Mutational analysis of an antibody Fv against a DUF2249 domain-containing protein

The target was a DUF2249 domain-containing protein from Pseudomonadota.

Target sequence: MPSHELDLRHLEAPEPMVRALDAANRLAPGGAVAIVAPRLPRPLLMELAHMGFDAEPEEAQADGSVRVVIRRPDDAETAA

Starting Fv, numbered sequentially along each chain: VH: EVQLVESGGGLIQPGGSLRLSCAASGFEFEDAFMSWVRQAPGKGLEWVSVIFDDGNKHYADSVKGRFTISRDNSKNTLYLQMSSLRAEDTAVYYCARHLALWPEYWGQGTMVTVSS VL: DIQMTQSPFTLSASVGDRVTITCRASQSIRRSLNWYQQKPGKAPKLLIYAATRLASGVPSRFSGSESGTDFTLTISSLQPEDFATYYCQQRYPAPYTFGQGTKVEIK

The predicted pose of the binder on its target:
């Protein structure tokens, strides 16, 4: 489980995506971070996949927000 | 297949108004960040405006107060309402769909000529 | 606003040459830099995103690098289809400014 969570629900576009990508880029190999976006962030999920991250959106909350766990794979595993 | 088709360009006098449209297909339009980028004849690319999925907008200083970007998600269409047109607005106007924060897919452009 | 200073404005080269184009940001943009290729009468095409990453379908002879606020596009062996104008663009923060462009011409 990630050790911390970024609540991005109060931000206007494009800040949720900007901050989520920044957090992902800071992950060490095997690291993870959770974000809470104001809605299902499909463009973010596509970009994370292109960058080689695992991103697991959870079921939308009552307010429409979505928690996403972003994981950076271990470099040895992704190099295979 | 992503497709973006711009229309609405033409010849207009200074001070006039024009509305550009961009018909989009091949992706979930309501989730996309969309931009207008222009290119004056023989010149480089100039970003004009962006509209995000939540409707938030930004404009280049050169067009603030004169241009309005908007979207109609039910029609998969992006718009640029241009008013108080000047000769320096003469350009090909491209519609672009962003992957994340950058333009990735571009239309073929529509020409706007502002001349007396 | 962040200014993107691109050099050279024009570059003459032959097929097979190694071509290097430079773009300098007026302040840190945290790798938020793209490179685009544009041929006459055509819309721009994304080549490189996030300073160093190849866009889908782009040949491996294209590469991007960065050092601080200096960004470089390299074509390792120029092909006939690579004669075009190349633009850098910074994409954070707004406004999303372009460099002035580099026209790569046949020698």
């Amino acid at each position: 489980m990630p050790s911390h969570e970024l609540d991005l629900r109060h931000l206007e576009a494009p800040e949720p995506m900007v901050r989520a990508l920044d957090a992902a880029n800071r992950l060490a190999p095997g690291g993870a971070v959770a974000i809470v976006a104001p809605r299902l962030p499909r463009p973010l999920l596509m970009e994370l996949a292109h960058m080689g991250f695992d991103a697991e959106p959870e079921e939308a909350q009552a307010d429409g927000s979505v928690r996403v766990v972003i994981r950076r794979p271990d470099d040895a595993e992704t190099a295979a | 297949e992503v497709q973006l088709v711009e229309s609405g360009g033409g010849l207009i006098q200074p001070g006039g108004s024009l509305r550009l449209s961009c018909a989009a297909s091949g992706f979930e339009f309501e989730d996309a960040f969309m931009s207008w980028v222009r290119q004056a004849p023989g010149k480089g690319l100039e970003w004009v405006s962006v509209i995000f999925d939540d409707g938030n907008k930004h404009y280049a200083d050169s067009v603030k107060g004169r241009f309005t970007i908007s979207r109609d998600n039910s029609k998969n269409t992006l718009y640029l309402q241009m008013s108080s047109l000047r000769a320096e607005d003469t350009a090909v106007y491209y519609c672009a769909r962003h992957l994340a924060l950058w333009p990735e897919y571009w239309g073929q452009g529509t020409m706007v000529t502002v001349s007396s | 606003d962040i200014q993107m200073t691109q050099s050279p404005f024009t570059l003459s080269a032959s097929v097979g040459d190694r071509v290097t184009i430079t773009c300098r940001a007026s302040q840190s943009i945290r790798r938020s830099l793209n490179w685009y290729q544009q041929k006459p009468g055509k819309a721009p095409k994304l080549l490189i995103y996030a300073a160093t990453r190849l866009a889908s379908g782009v040949p491996s002879r294209f590469s991007g690098s960065e050092s601080g606020t200096d960004f470089t596009l390299t074509i390792s062996s120029l092909q006939p289809e690579d004669f075009a104008t190349y633009y850098c663009q910074q994409r954070y923060p707004a406004p999303y400014t372009f460099g002035q462009g580099t026209k790569v011409e046949i020698k």

All structures and binding effects described here were predicted by computation rather than measured.

Step 1. Heavy-chain D31Y and light-chain R31F improved predicted binding relative to the starting design. Heavy-chain D31 had only grazed target R42 and P43, whereas the tyrosine lay against L40 and R42. Light-chain R31 had no stable partner, whereas the phenylalanine met target V18 and L21. Elsewhere, heavy-chain E28 gained a salt bridge to target R42, and light-chain R30 was no longer near the like charge of target R26. Both rings probably buried nonpolar surface that the charged residues had left unused, although their contributions could not be separated. This variant became the template for further mutations.

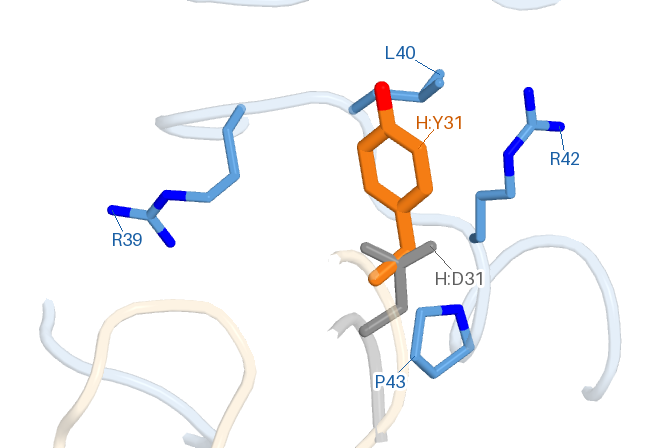
Heavy-chain D31Y beside target R39, L40, R42 and P43, with the old side chain in gray, the new one in orange and target residues in blue. Each close-up shows one of several predicted models, with close polar atoms joined by dashes; the discussion ignores those that don't recur across predictions.

Step 2. The heavy-chain F33Y variant was predicted to bind less tightly than the template. Either ring rested on target M17 and P43. Light-chain Y92 gained packing against target E15, but heavy-chain Y31 lost target L40, and light-chain R91 lost a salt bridge to target E47. The added hydroxyl may have shifted the fit at this nonpolar patch in this background. The template was kept.

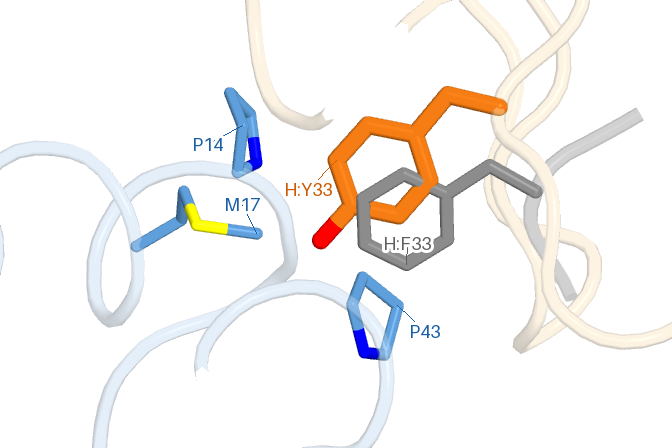
Heavy-chain F33Y with target P14, M17 and P43.

Step 3. Heavy-chain Y31N/D54A/L99Q with light-chain F31I appeared highly unfavorable to modelled binding. In the template, heavy-chain Y31 had contacted target L40 and R42, D54 had hydrogen-bonded to the backbone of target A13, and L99 had lain against target M46 and H50. Light-chain F31 had covered target V18 and L21. The variant could not be placed reliably on the target, so the cost of removing two rings and a hydrogen-bond acceptor could only be inferred. It was discarded.

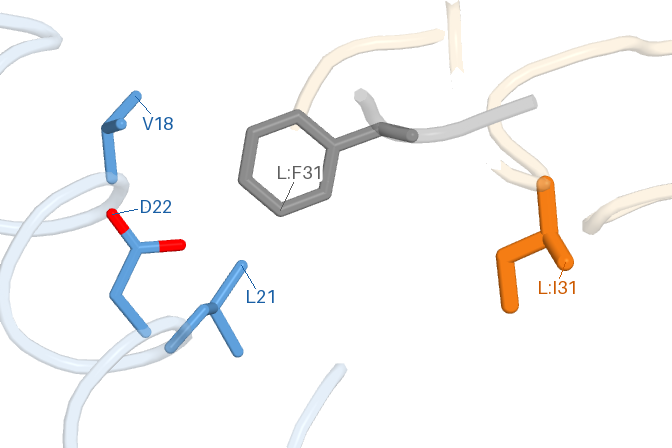
Light-chain F31I, overlaid on the template's pose, with target V18, L21 and D22.

Step 4. Evaluation of heavy-chain Y31L/D54T/L101P with light-chain F31Q suggested much poorer predicted binding. Three of these positions had been changed in step 3, and the fourth, heavy-chain L101 in CDR-H3, had rested on target P14 and M17. No dependable arrangement of the complex emerged. Proline could have distorted the loop, and glutamine seemed a poor match for target V18 and L21, but neither was tested alone. The template was retained.

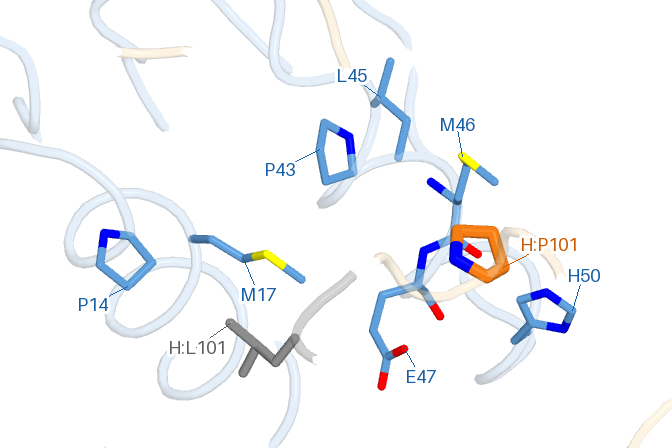
Heavy-chain L101P, overlaid on the template's pose, with target residues including P14, M17 and E47.

Step 5. With heavy-chain N56Y/A100N, predicted binding deteriorated sharply relative to the template. N56 in CDR-H2 had touched target E12 and hydrogen-bonded to the backbone of target A13, while A100 in CDR-H3 had sat against target M17 and E47. The variant's position on the target was uncertain. Both mutations added bulk, possibly where there was little room, and neither was kept.

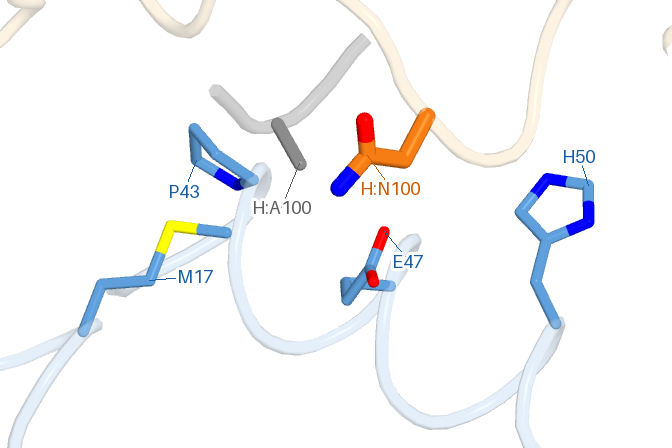
Heavy-chain A100N, overlaid on the template's pose, with target M17, P43, E47 and H50.

Step 6. The variant carrying heavy-chain L101D and light-chain Y92F was predicted to bind far less tightly than the template. The first mutation introduced a charge where leucine had met nonpolar target P14 and M17. The second removed the hydroxyl from a CDR-L3 tyrosine that had contacted target P14 and V18 and hydrogen-bonded to target E15. Either could have been costly, but the modelled complex was too uncertain to show new contacts. Both were dropped.

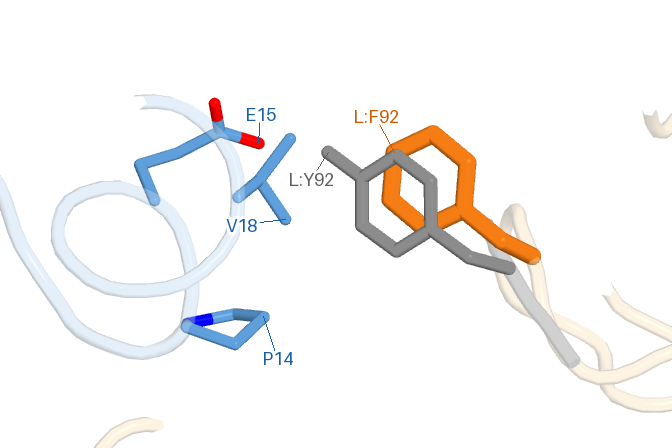
Light-chain Y92F, overlaid on the template's pose, with target P14, E15 and V18.

Step 7. Placed in the template, heavy-chain Y31R/D53L/L101M and light-chain Y92P seemed strongly unfavorable to computed binding. Heavy-chain D53 had only brushed the target, and L101M preserved hydrophobic character. However, heavy-chain Y31R may have brought a positive charge close to target R42, and light-chain Y92P removed both a ring and a hydrogen-bonding group. No reliable geometry was available to check these ideas, and the template stood.

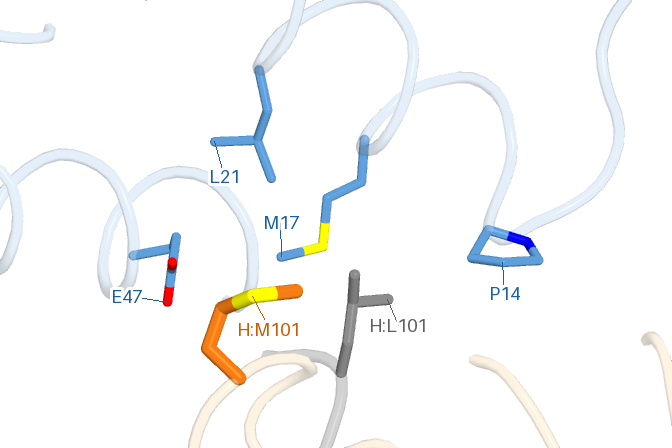
Heavy-chain L101M, overlaid on the template's pose, with target P14, M17, L21 and E47.

Step 8. Modelling heavy-chain E28D/Y31P/L101I with light-chain Y92S suggested much poorer binding. Heavy-chain E28D shortened the side chain that had formed a salt bridge with target R42, and L101I altered the branching next to target P14 and M17. Two interface tyrosines were also removed. The variant had no well-defined placement, leaving the cause unresolved, and it was set aside.

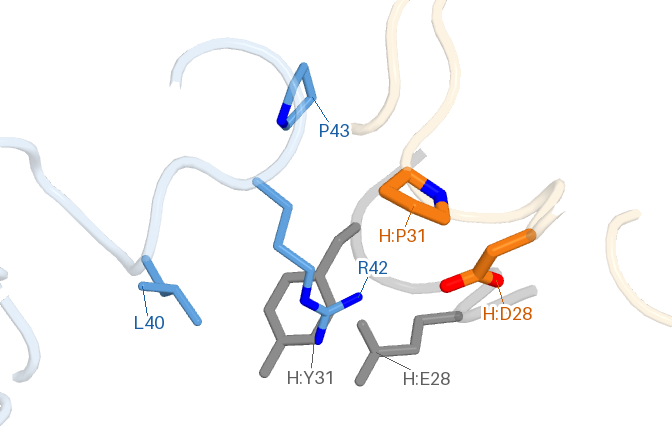
Heavy-chain E28D/Y31P with target L40, R42 and P43.

Step 9. With light-chain R30L, predicted binding deteriorated relative to the template. The CDR-L1 arginine had formed a salt bridge with target D22, whereas leucine found no lasting contact. Among other shifts, light-chain F31 exchanged target V18 for D22, and heavy-chain Y31 and L101 lost target L40 and P14, respectively. The charge pair probably helped to position this part of the interface, and the arginine was kept.

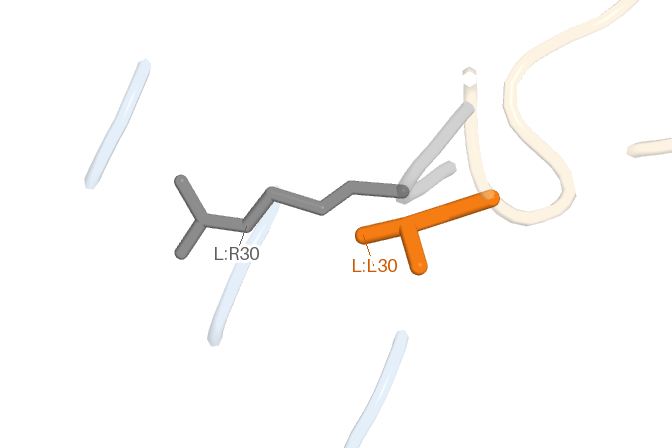
Light-chain R30L, with the earlier binder overlaid on the new pose and no target residue near enough to be drawn.

Step 10. The heavy-chain F33I variant was predicted to bind far less tightly than the template. Isoleucine met target M17 and P43 just as phenylalanine had, so the contacts did not explain the result. A flat ring may have fitted this surface better than a branched aliphatic side chain. The mutation was not adopted.

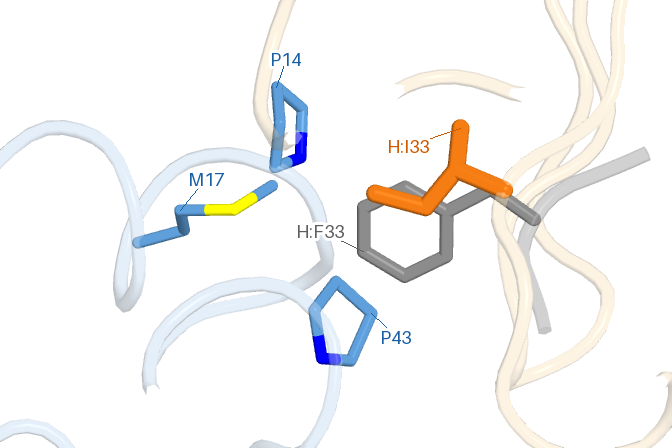
Heavy-chain F33I with target P14, M17 and P43.

Step 11. Heavy-chain A32H/F33Y/F52Y with light-chain S32F appeared favorable to predicted binding. Light-chain S32 had made no stable contact, whereas F32 reached target V18. Its neighbor F31 left V18 and gained target D22 and N25, so the two rings covered more of that helix. In the heavy chain, Y33 met target A13, P14 and M17 instead of M17 and P43, Y52 stayed on target A13 and P14, and position 32 still lacked a steady partner. Heavy-chain Y31 and L101 lost target L40 and P14, respectively. Because F33Y alone had been unfavorable in step 2, the accompanying mutations presumably offset its cost or changed its setting. All four were carried into the new template.

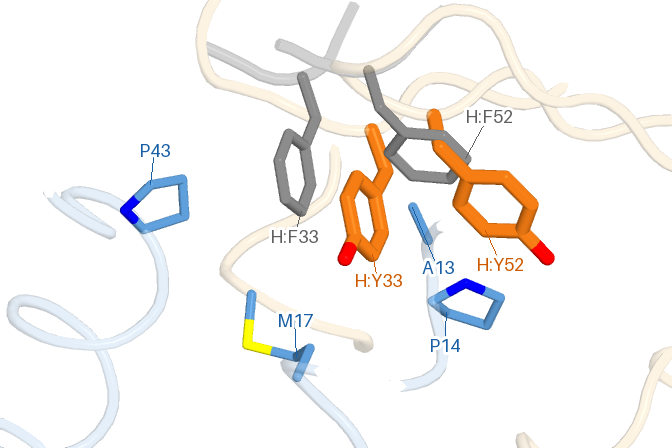
Heavy-chain F33Y/F52Y with target A13, P14, M17 and P43.

Step 12. Evaluation of heavy-chain A100G suggested better predicted binding than that of the template. Alanine had pressed against target M17 and E47, whereas glycine only skimmed them and P43. Heavy-chain Y33 exchanged target P14 for P43, heavy-chain D53 also reached P43, and light-chain Y49 gained target M51. Removing the methyl group may have let the surrounding residues settle closer, a reading consistent with the result for the larger asparagine in step 5. This variant became the template.

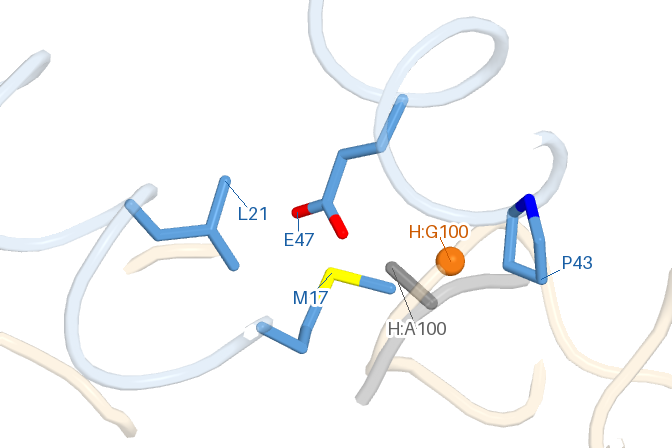
Heavy-chain A100G with target M17, L21, P43 and E47.

Step 13. Light-chain Y96W weakened predicted binding relative to the template. The CDR-L3 tyrosine had made only marginal contact with target P14, and tryptophan made none consistently. Heavy-chain D54 lost its packing against target A13, as did light-chain Y49 against target M51. The larger ring may have disturbed the fit indirectly, and it was not retained.

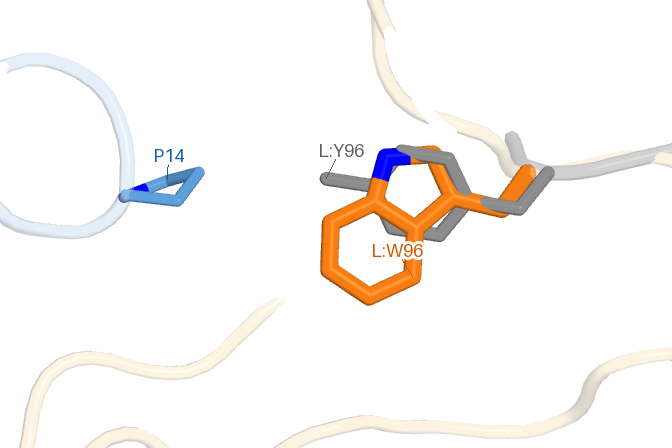
Light-chain Y96W with target P14.

Step 14. The variant with heavy-chain Y31P/Y33H/D53N and light-chain F31L was predicted to bind much less tightly than the template. In the heavy chain, P31 still met target R42, but H33 lost target M17 and N53 scarcely reached target P43. Light-chain L31 kept target N25 while losing L21 and D22. Reduced packing by both chains probably contributed, and the template was unchanged.

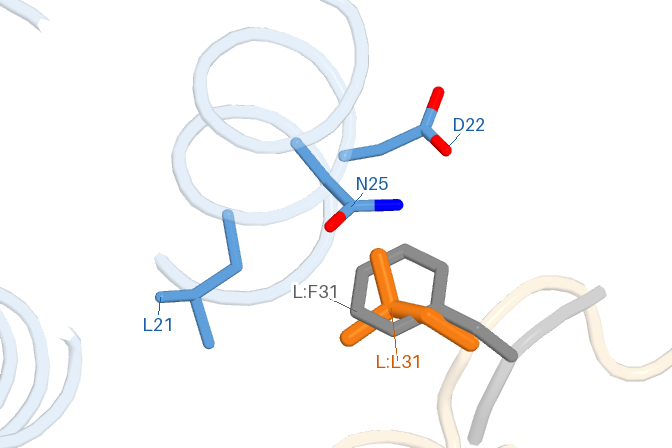
Light-chain F31L with target L21, D22 and N25.

Step 15. Heavy-chain Y33R, placed in the template, seemed highly unfavorable to modelled binding. Arginine kept target M17 but lost P43. Heavy-chain L101 lost a backbone hydrogen bond to target E47, and heavy-chain D54 no longer packed against target A13, although light-chain Y49 gained contacts with target H50. A flexible, charged side chain was probably a poor substitute for a ring on this nonpolar patch. The tyrosine was kept.

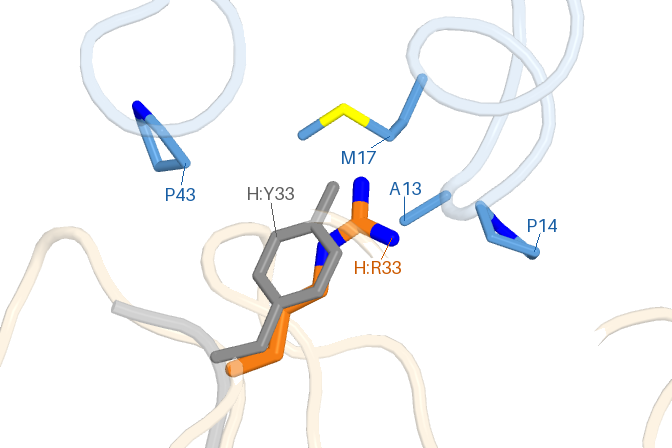
Heavy-chain Y33R with target A13, P14, M17 and P43.

Step 16. Modelling heavy-chain Y33W/D54M/L99P with light-chain Y49S suggested far poorer binding. In the heavy chain, W33 kept target M17 but traded P43 for P14, M54 lay against target E12 and P38 without the hydrogen bond to A13, and P99 lost target H50. Light-chain Y49, a framework residue, had hydrogen-bonded to the backbone of target H50 and contacted M51, whereas serine merely grazed target E47. These losses plausibly outweighed gains such as a salt bridge from heavy-chain E28 to target R42. The variant was discarded.

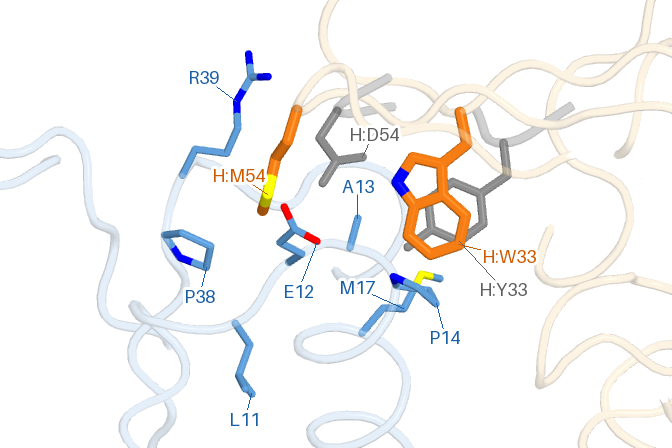
Heavy-chain Y33W/D54M with target residues including E12, A13, P14, M17 and P38.

The best design was the template from step 12, which had a confidently modelled interface and far better predicted binding than the starting Fv. It carried heavy-chain D31Y/A32H/F33Y/F52Y/A100G and light-chain R31F/S32F.

Final sequence: VH: EVQLVESGGGLIQPGGSLRLSCAASGFEFEYHYMSWVRQAPGKGLEWVSVIYDDGNKHYADSVKGRFTISRDNSKNTLYLQMSSLRAEDTAVYYCARHLGLWPEYWGQGTMVTVSS VL: DIQMTQSPFTLSASVGDRVTITCRASQSIRFFLNWYQQKPGKAPKLLIYAATRLASGVPSRFSGSESGTDFTLTISSLQPEDFATYYCQQRYPAPYTFGQGTKVEIK

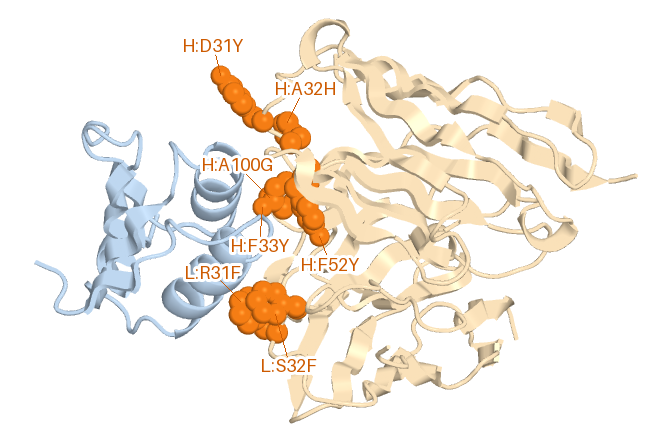
The whole final complex, with the target in pale blue, the binder in pale orange and side chains that differ from the start as orange spheres.

Overall, the predictions favored aromatic coverage of the target's exposed nonpolar surface. Heavy-chain position 33 was best served by phenylalanine or, alongside the other step 11 mutations, tyrosine against target M17 and P43. Heavy-chain Y31 lay on target R42, heavy-chain Y52 on target A13 and P14, and light-chain F31 and F32 along target V18, L21, D22 and N25, although none of these rings was tested alone. In heavy-chain CDR-H3, the favored arrangement was G100 between two leucines, with L99 on target H50 and L101 on target M17, V18 and L21.

The predictions also favored keeping the surrounding polar partners: light-chain R30 for target D22, heavy-chain D54 and N56 for the backbone of target A13, heavy-chain W102 and the L101 backbone for target E47, and light-chain Y49 and R53 for the backbone of target H50 and M51. Single mutations argued against isoleucine or arginine at heavy-chain 33, leucine at light-chain 30 and tryptophan at light-chain 96. Every combination that introduced proline or replaced heavy-chain L101 was strongly disfavored, although the individual causes remained unresolved.